Target, the bacterial SynChlorMet cassette protein ScmD: MNRTDRPIANPIVVLREEFDDWAVLFNPDTAAAVGINPVGVAIWKRMDGKRSLKEIVLEIKTSFEDAPEAALEEITAFVDKLAEHGYVGYELKDDTDHRTI

Starting binder, a 124-residue nanobody (VHH): QVQLVESGGGLVQPGGSLRLSCAASGFSFRYFSMNWVRQPPGKGLEWVSGISGSGRRTVYADSVEGRFTIIRDNDKKMVYLQMTSLKTEDTAVYYCAKDKGFFAPRRGADFDHEGQGTQVTVSS

Modelled complex:
Amino acid sequence: MNRTDRPIANPIVVLREEFDDWAVLFNPDTAAAVGINPVGVAIWKRMDGKRSLKEIVLEIKTSFEDAPEAALEEITAFVDKLAEHGYVGYELKDDTDHRTI
Amino acid sequence: QVQLVESGGGLVQPGGSLRLSCAASGFSFRYFSMNWVRQPPGKGLEWVSGISGSGRRTVYADSVEGRFTIIRDNDKKMVYLQMTSLKTEDTAVYYCAKDKGFFAPRRGADFDHEGQGTQVTVSS
Repeated sequence: MNRTDRPIANPIVVLREEFDDWAVLFNPDTAAAVGINPVGVAIWKRMDGKRSLKEIVLEIKTSFEDAPEAALEEITAFVDKLAEHGYVGYELKDDTDHRTI
Repeated sequence: QVQLVESGGGLVQPGGSLRLSCAASGFSFRYFSMNWVRQPPGKGLEWVSGISGSGRRTVYADSVEGRFTIIRDNDKKMVYLQMTSLKTEDTAVYYCAKDKGFFAPRRGADFDHEGQGTQVTVSS
């Protein structure tokens, strides 16, 4: 995924936040699930199709102390992993095309 | 820039106890899951235990559950592995490892280690 891509969370995926500092992304169509931590939740909530990956990285770096120099690489790899498993789309060209994820 | 320094290994008799330490720097420690992995003599890496950023969620390999406890101190940027009821099969170099993504701790995760490790030898 390129830094100018605008990732969008798959609208069918349900975020269930846990009280113990982690959450679950659940796809009811495939029954797939993955656990994510609070940084992962913050990234997930910003994948609205309107923020570029670069903009998401900047917002995460200002929201969390001690952000590493490799934050772009780490966040890119995380989003790519989610996209690989159907949690994220990044090929959408407008705000009406949620169906292509 | 990520630095992980393991210590606290040694020679111990079967049934004994040992506490390993890992000093972390160069990343936002409190927000990442941390793990212990080990390399027995002549074998590949084996995942041992993981802990969430807050320390509230822990997971263990079946072979160590009930005997080992993973603990973290976010103020000191430390991870510990309290080992009890040690067995000869626990003999290994132990490494701490940072999770590479923003995922919850999970069993059997595949991690790269950054440090030199600390040798634990369990022998009569």

The site on ScmD combined a strand (Val34 to Ile36) and the adjoining Asn37 with a largely hydrophobic helical surface that included Val39, Ile43, Ile75 and Phe78, along with the charged Glu74 and Lys81. Two acidic target loops, Asp20 to Trp22 and Phe64 to Pro68, also contributed. Numbering runs sequentially along each chain and follows no antibody scheme.

All structures and binding effects were computed, and none was measured. Each variant was made by editing the reference, meaning the best binder up to that point, and was compared with it.

## Variant 1: p.Phe102Gly

Between the reference and the p.Phe102Gly variant, the better predicted binder was the reference, by far. In the binder's CDR3 loop, Phe102 had rested against target Val39, Ile43, Glu74, Ile75 and Phe78, while its backbone hydrogen-bonded to that of Asn37. With glycine, the binder could not be placed reliably. Glycine can still form backbone bonds, so the likely cause was the missing ring, perhaps compounded by a floppier loop.

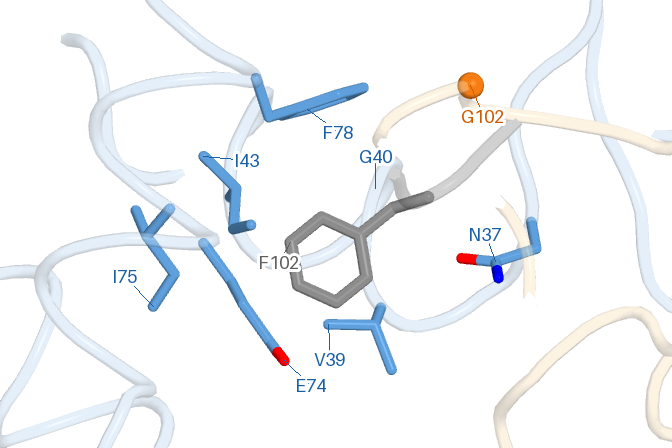
The p.Phe102Gly variant laid onto the reference pose, with the old side chain in gray, the new residue in orange and target Asn37, Val39, Ile43, Ile75 and Phe78 in blue. These views use one predicted model apiece and draw its polar contacts as dashes; some don't hold up in repeat predictions, and the text doesn't count them.

## Variant 2: p.Lys98Asn

Predicted binding after p.Lys98Asn was weaker. Binder Lys98, at the base of CDR3, had only grazed target Glu74, and asparagine made no lasting contact. Opposite charges attract even without close packing, which may explain the cost of a shorter, neutral side chain.

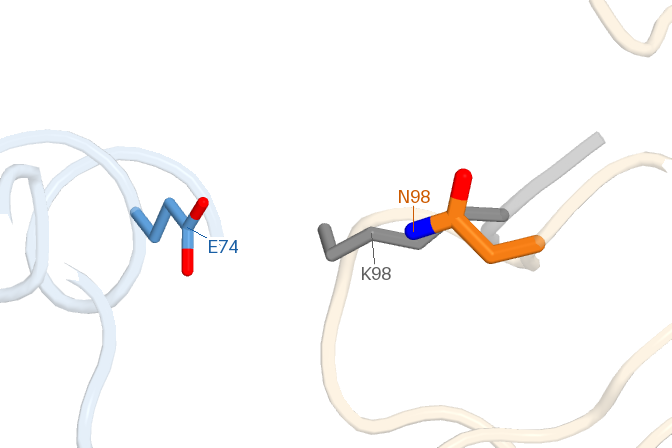
The p.Lys98Asn edit with target Glu74.

## Variant 3: p.Ser28Gly and p.Phe103Lys

The pair p.Ser28Gly and p.Phe103Lys was of interest because it impaired predicted binding. In CDR3, Phe103 had lain against target Val34, Ile36, Phe78, Lys81 and Leu82, of which lysine retained only Val34. In CDR1, Ser28 had hydrogen-bonded to the backbone of target Asp66 and Ala67, whereas glycine bonded backbone to backbone with Glu65 and Asp66. Binder Lys77 also gained a salt bridge to target Asp66. A charge on a mostly nonpolar patch was a plausible liability, but this variant did not separate the edits.

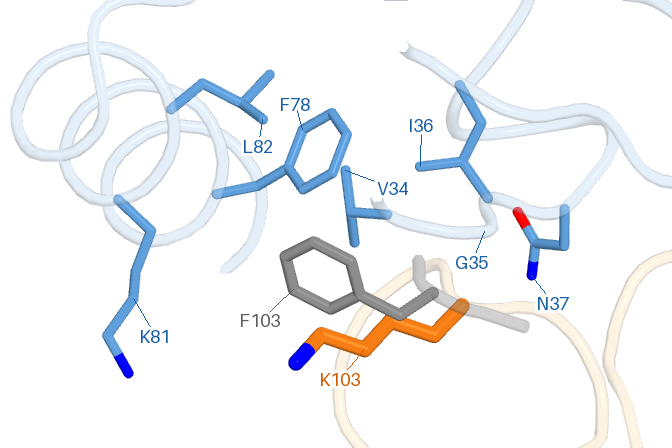
The p.Phe103Lys edit with target Val34, Ile36, Phe78, Lys81 and Leu82.

## Variant 4: p.Tyr31Trp

The p.Tyr31Trp variant was classed as affinity-enhancing in the prediction. In CDR1, Tyr31 had touched target Val39 and Phe64 and hydrogen-bonded through its backbone to Asn37. Tryptophan kept all this, reached target Ile60, Ala67 and Pro68, and added a hydrogen bond to the Glu65 backbone. The larger indole probably filled the space better while offering a well-placed NH donor. This variant became the reference.

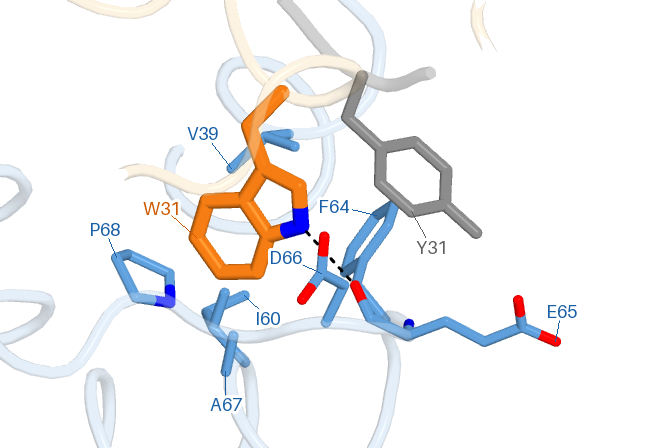
The p.Tyr31Trp edit with target Val39, Ile60, Phe64, Glu65, Ala67 and Pro68.

## Variant 5: p.Lys98Asn

Made alongside binder Trp31, p.Lys98Asn amounted to a large loss for predicted binding. In this reference, binder Lys98 formed a salt bridge with target Glu74, and the variant yielded no dependable model of the complex. The closer charge pairing may explain why the same edit cost more than before.

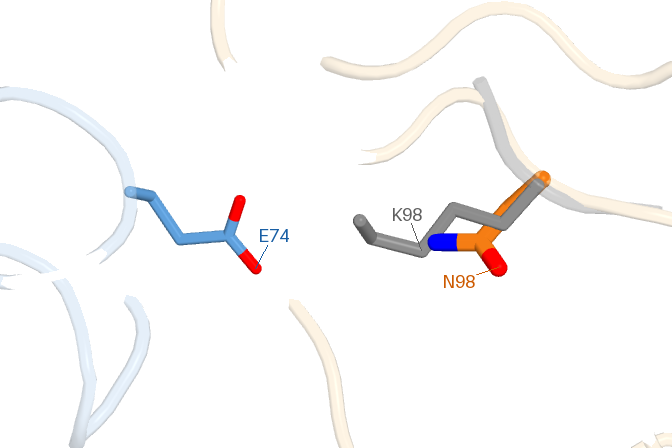
The p.Lys98Asn variant laid onto the reference pose, with target Glu74.

## Variant 6: p.Ser52Glu and p.Phe102Met

Between the reference and the variant carrying p.Ser52Glu and p.Phe102Met, the reference was predicted to bind better. In CDR2, the edit removed Ser52's hydrogen bond to target Asp21 and put a negative charge near that acidic residue. Met102 kept the backbone bond to target Asn37 and most of the ring's neighbours, adding packing against Asn37 and Gly40 but losing Ile43. Binder Ser28 and Trp31 also stopped packing against target Asp66 and Phe64, respectively, and binder Ser54 lost its bond to target Asp21. Charge repulsion, a poorer hydrophobic fit or both could have been responsible.

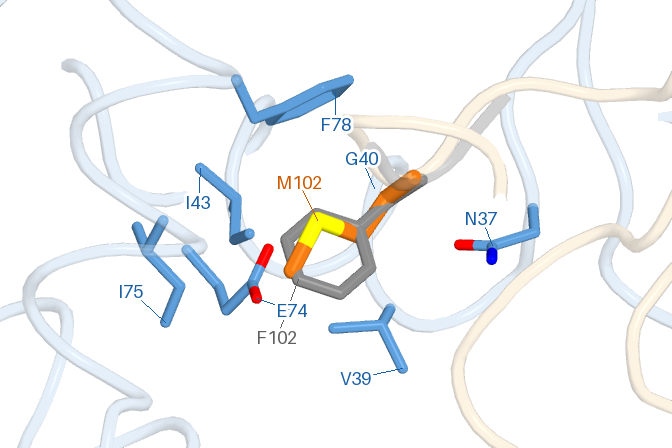
The p.Phe102Met edit with target Asn37, Val39, Gly40, Ile43 and Phe78.

## Variant 7: p.Asp110Ile

After p.Asp110Ile, modelled binding was weaker. Asp110 in CDR3 had formed a salt bridge with target Lys81. Isoleucine cannot pair with a charge and found no stable contact of its own, so the bridge apparently went uncompensated.

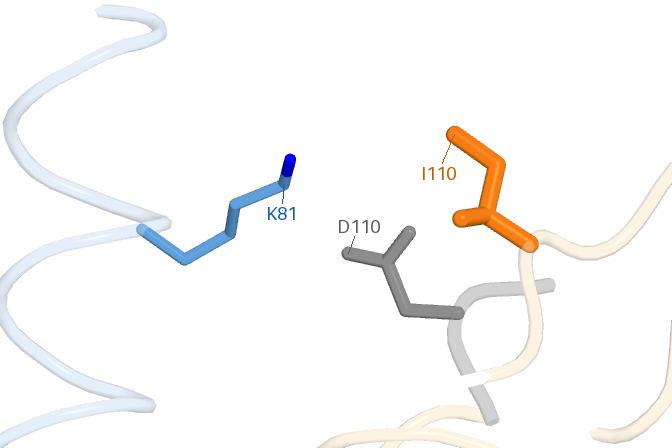
The p.Asp110Ile edit with target Lys81.

## Variant 8: p.Phe103Arg

The p.Phe103Arg edit merited a look because it reduced predicted binding. Arginine stayed against target Val34 and hydrogen-bonded to the Gly35 backbone, but gave up the ring's contacts with Ile36, Phe78 and Lys81. Salt bridges from binder Arg56 to target Asp20 and from binder Asp110 to target Lys81 also disappeared. The new hydrogen bond seemed a poor trade for these losses.

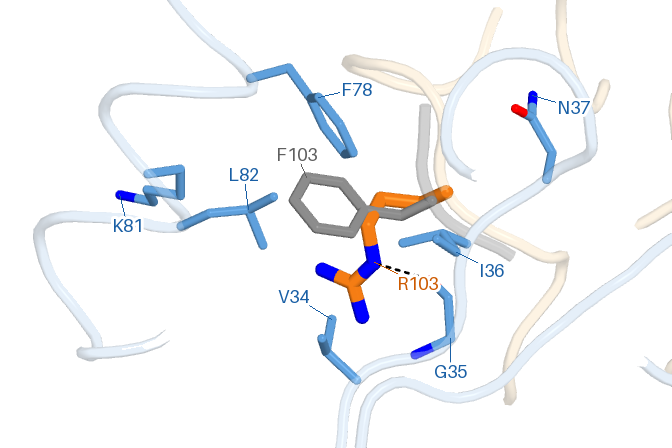
The p.Phe103Arg edit with target Val34, Gly35, Ile36, Phe78 and Lys81.

## Variant 9: p.Ser54Thr and p.Phe102Arg

The variant with p.Ser54Thr and p.Phe102Arg was predicted to be strongly affinity-reducing. Ser54 in CDR2 had hydrogen-bonded to target Asp21, and binder Phe102 had occupied the hydrophobic helical surface. No credible binding arrangement emerged after the edits. The cost of burying arginine's charge was a reasonable explanation, although the threonine may have contributed.

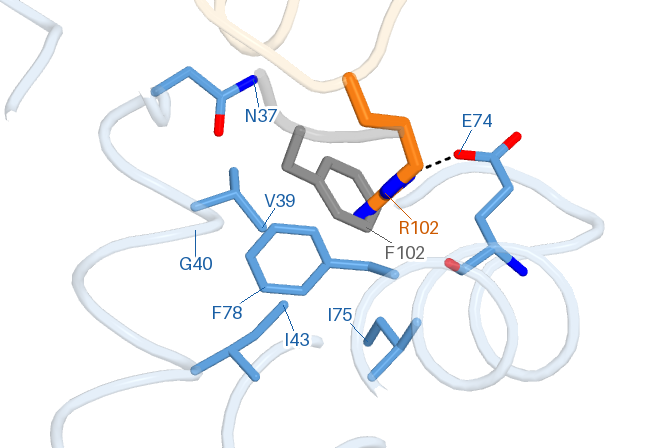
The p.Phe102Arg edit with target Val39, Ile43, Glu74, Ile75 and Phe78.

## Variant 10: p.Ala104Ile

On balance, p.Ala104Ile made little difference to predicted binding and was not kept. Like alanine, isoleucine at this CDR3 position touched target Trp22 and Gly35 and paired with the Gly35 backbone. It also reached target Ile36, without evident benefit. The backbone pairing may have mattered more here than side-chain size.

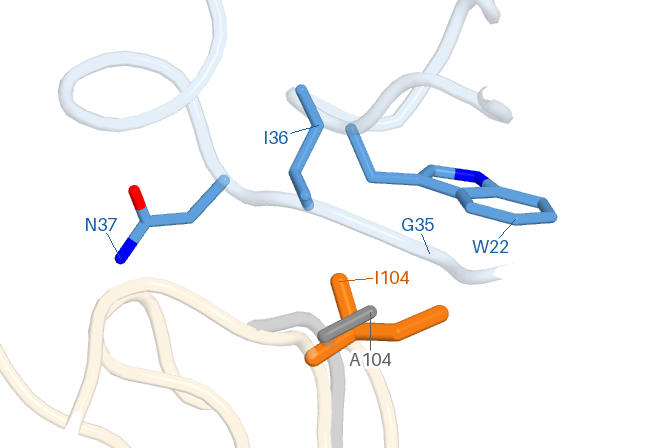
The p.Ala104Ile edit with target Trp22, Gly35 and Ile36.

## Variant 11: p.Phe103Gly

Of the reference and the p.Phe103Gly variant, the reference was much the better binder in the prediction. Removing the ring that had covered target Val34, Ile36, Phe78 and Lys81 left the binder's placement uncertain. Together with the arginine result, this suggested a need for nonpolar bulk at binder position 103.

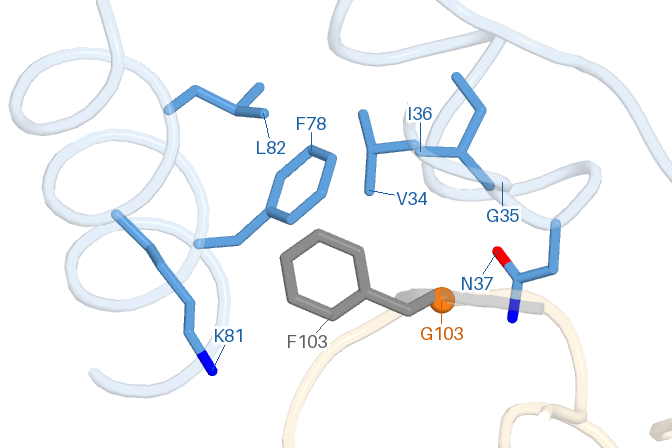
The p.Phe103Gly edit with target Val34, Ile36, Phe78 and Lys81.

## Variant 12: p.Arg57Thr and p.Lys100Asn

Computed binding after p.Arg57Thr and p.Lys100Asn was stronger. In CDR2, Thr57 preserved arginine's contact with target Trp22 and added a hydrogen bond to Asp21. In CDR3, position 100 only brushed target Lys81, both before and after. The new bond could have helped, as could removing a positive charge near that target lysine, and neither edit was tested alone. Both were carried into the new reference.

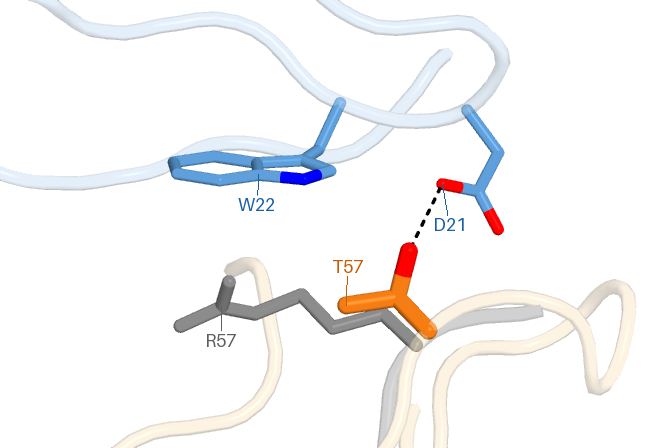
The p.Arg57Thr edit with target Asp21 and Trp22.

## Variant 13: p.Phe103Arg

On the updated reference, p.Phe103Arg was notable because it severely impaired predicted binding. Arginine again kept target Val34 and bonded to the Gly35 backbone while losing Ile36, Phe78 and Lys81. A new salt bridge from binder Arg30 to target Glu65 did not rescue it. Lost hydrophobic packing remained the likely cause, though the contacts did not explain the larger penalty.

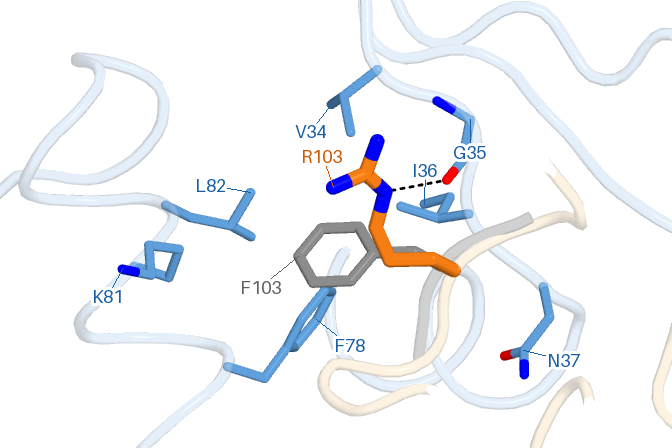
The p.Phe103Arg edit with target Val34, Gly35, Ile36, Phe78 and Lys81.

## Variant 14: p.Ser28Gly

On its own, p.Ser28Gly was classed as enhancing predicted affinity, and the variant became the reference. Binder Ser28 had hydrogen-bonded to the backbone of target Asp66 and sat against Asp66 and Pro68, whereas glycine only skimmed them. These contacts did not explain the gain, although glycine might have let CDR1 adopt a more comfortable conformation. The result pointed to p.Phe103Lys as the liability in variant 3, with the caveat that the background had changed.

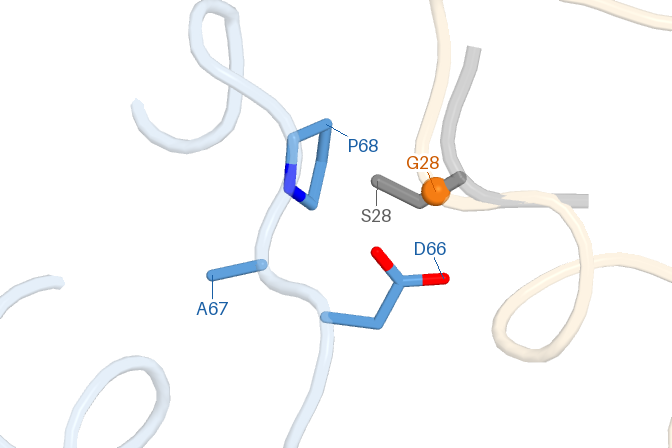
The p.Ser28Gly edit with target Asp66, Ala67 and Pro68.

## Variant 15: p.Gly53Val

All told, p.Gly53Val left predicted binding about the same and was not carried forward. Gly53 in CDR2 had no persistent target contact, while valine leaned on target Asn37 and Pro38. Binder Arg56 gained a salt bridge to target Asp20, but binder Thr57 lost its hydrogen bond to target Asp21. The gains and the loss may have cancelled.

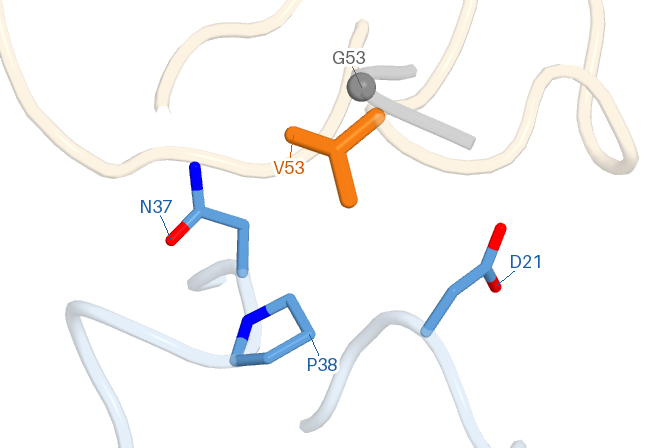
The p.Gly53Val edit with target Asp21, Asn37 and Pro38.

## Variant 16: p.Trp31Arg

Between the reference and the p.Trp31Arg variant, predicted binding heavily favored the reference. Binder Trp31 had nestled among target Val39, Ile60, Phe64, Asp66, Ala67 and Pro68, with hydrogen bonds to Asn37 and Glu65. Arginine made only glancing contact with target Val39, Asp66 and Ala67. Binder Thr57 and Asn100 lost hydrogen bonds to target Asp21 and Lys81, respectively, though binder Phe103 gained contact with target Leu82. Despite its acidic residues, this region appeared to suit an aromatic ring better than a positive charge.

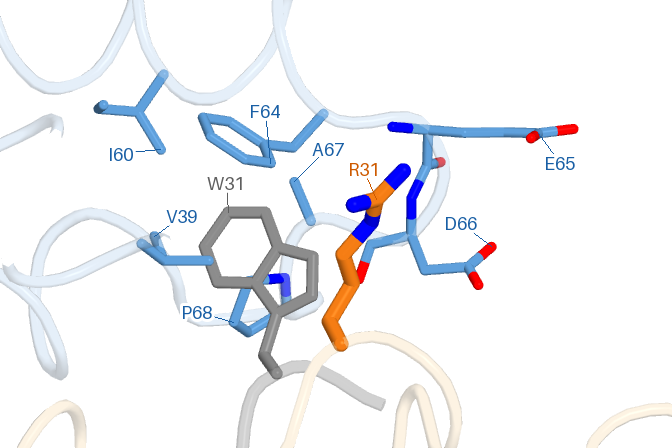
The p.Trp31Arg edit with target Val39, Ile60 and Phe64 to Pro68.

## Variant 17: p.Phe32Val and p.Phe102Arg

Predicted binding after p.Phe32Val and p.Phe102Arg was far weaker. Phe32 in CDR1 had rested on target Glu74, which binder Phe102 also touched along with the surrounding hydrophobic surface. The variant could not be positioned with confidence. Its resemblance to variant 9 cast suspicion on the shared arginine, but neither variant isolated that edit.

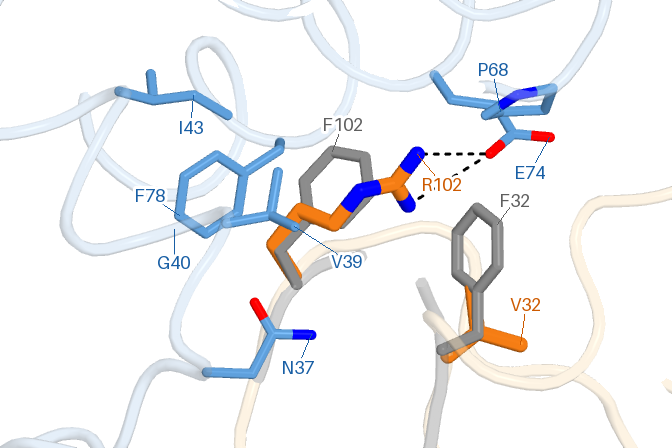
The p.Phe102Arg and p.Phe32Val edits with target Val39, Ile43, Pro68, Glu74 and Phe78.

## The highest-ranked design

The best design carried p.Ser28Gly, p.Tyr31Trp, p.Arg57Thr and p.Lys100Asn. It was predicted to bind far better than the starting binder, with a confidently modelled interface.

Its sequence: QVQLVESGGGLVQPGGSLRLSCAASGFGFRWFSMNWVRQPPGKGLEWVSGISGSGRTTVYADSVEGRFTIIRDNDKKMVYLQMTSLKTEDTAVYYCAKDNGFFAPRRGADFDHEGQGTQVTVSS

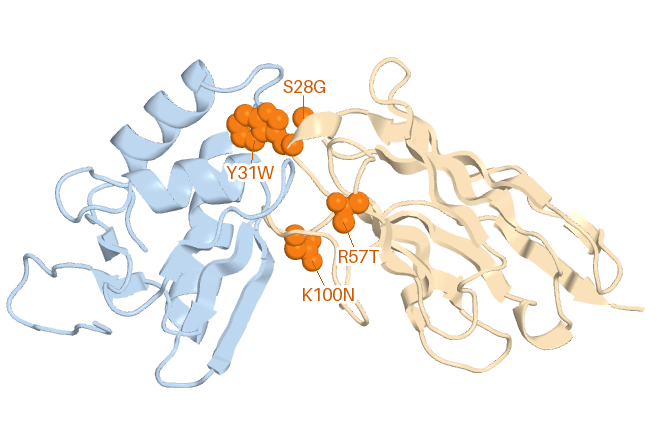
The whole final complex, with the target in pale blue, the binder in pale orange and side chains that differ from the start as orange spheres.

## What ScmD wanted from a binder

The predictions favored an interface carried by aromatic binder residues: Trp31 between target Val39, Ile60 and the Phe64 to Pro68 loop, Phe102 on the hydrophobic helical surface, and Phe103 across target Val34, Phe78 and Lys81. Backbone hydrogen bonds joined binder positions 102 and 104 to target Asn37 and Gly35.

Around this core, they favored small hydroxyl side chains at binder positions 52, 54 and 57 facing target Asp21, a lysine at binder 98 for target Glu74, and an aspartate at binder 110 near target Lys81. Glycine was preferred to serine at binder 28, while the binder's Thr57 and Asn100 were supported only as a pair. Extra bulk at binder 53 or 104 brought no clear benefit.

The predictions argued against glycine at binder 102 or 103, arginine at 31 or 103, and removing the charge at 98 or 110. Lysine at binder 103, arginine or methionine at 102, glutamate at 52, threonine at 54 and valine at 32 appeared only in disfavored pairs, so the case against each was less certain.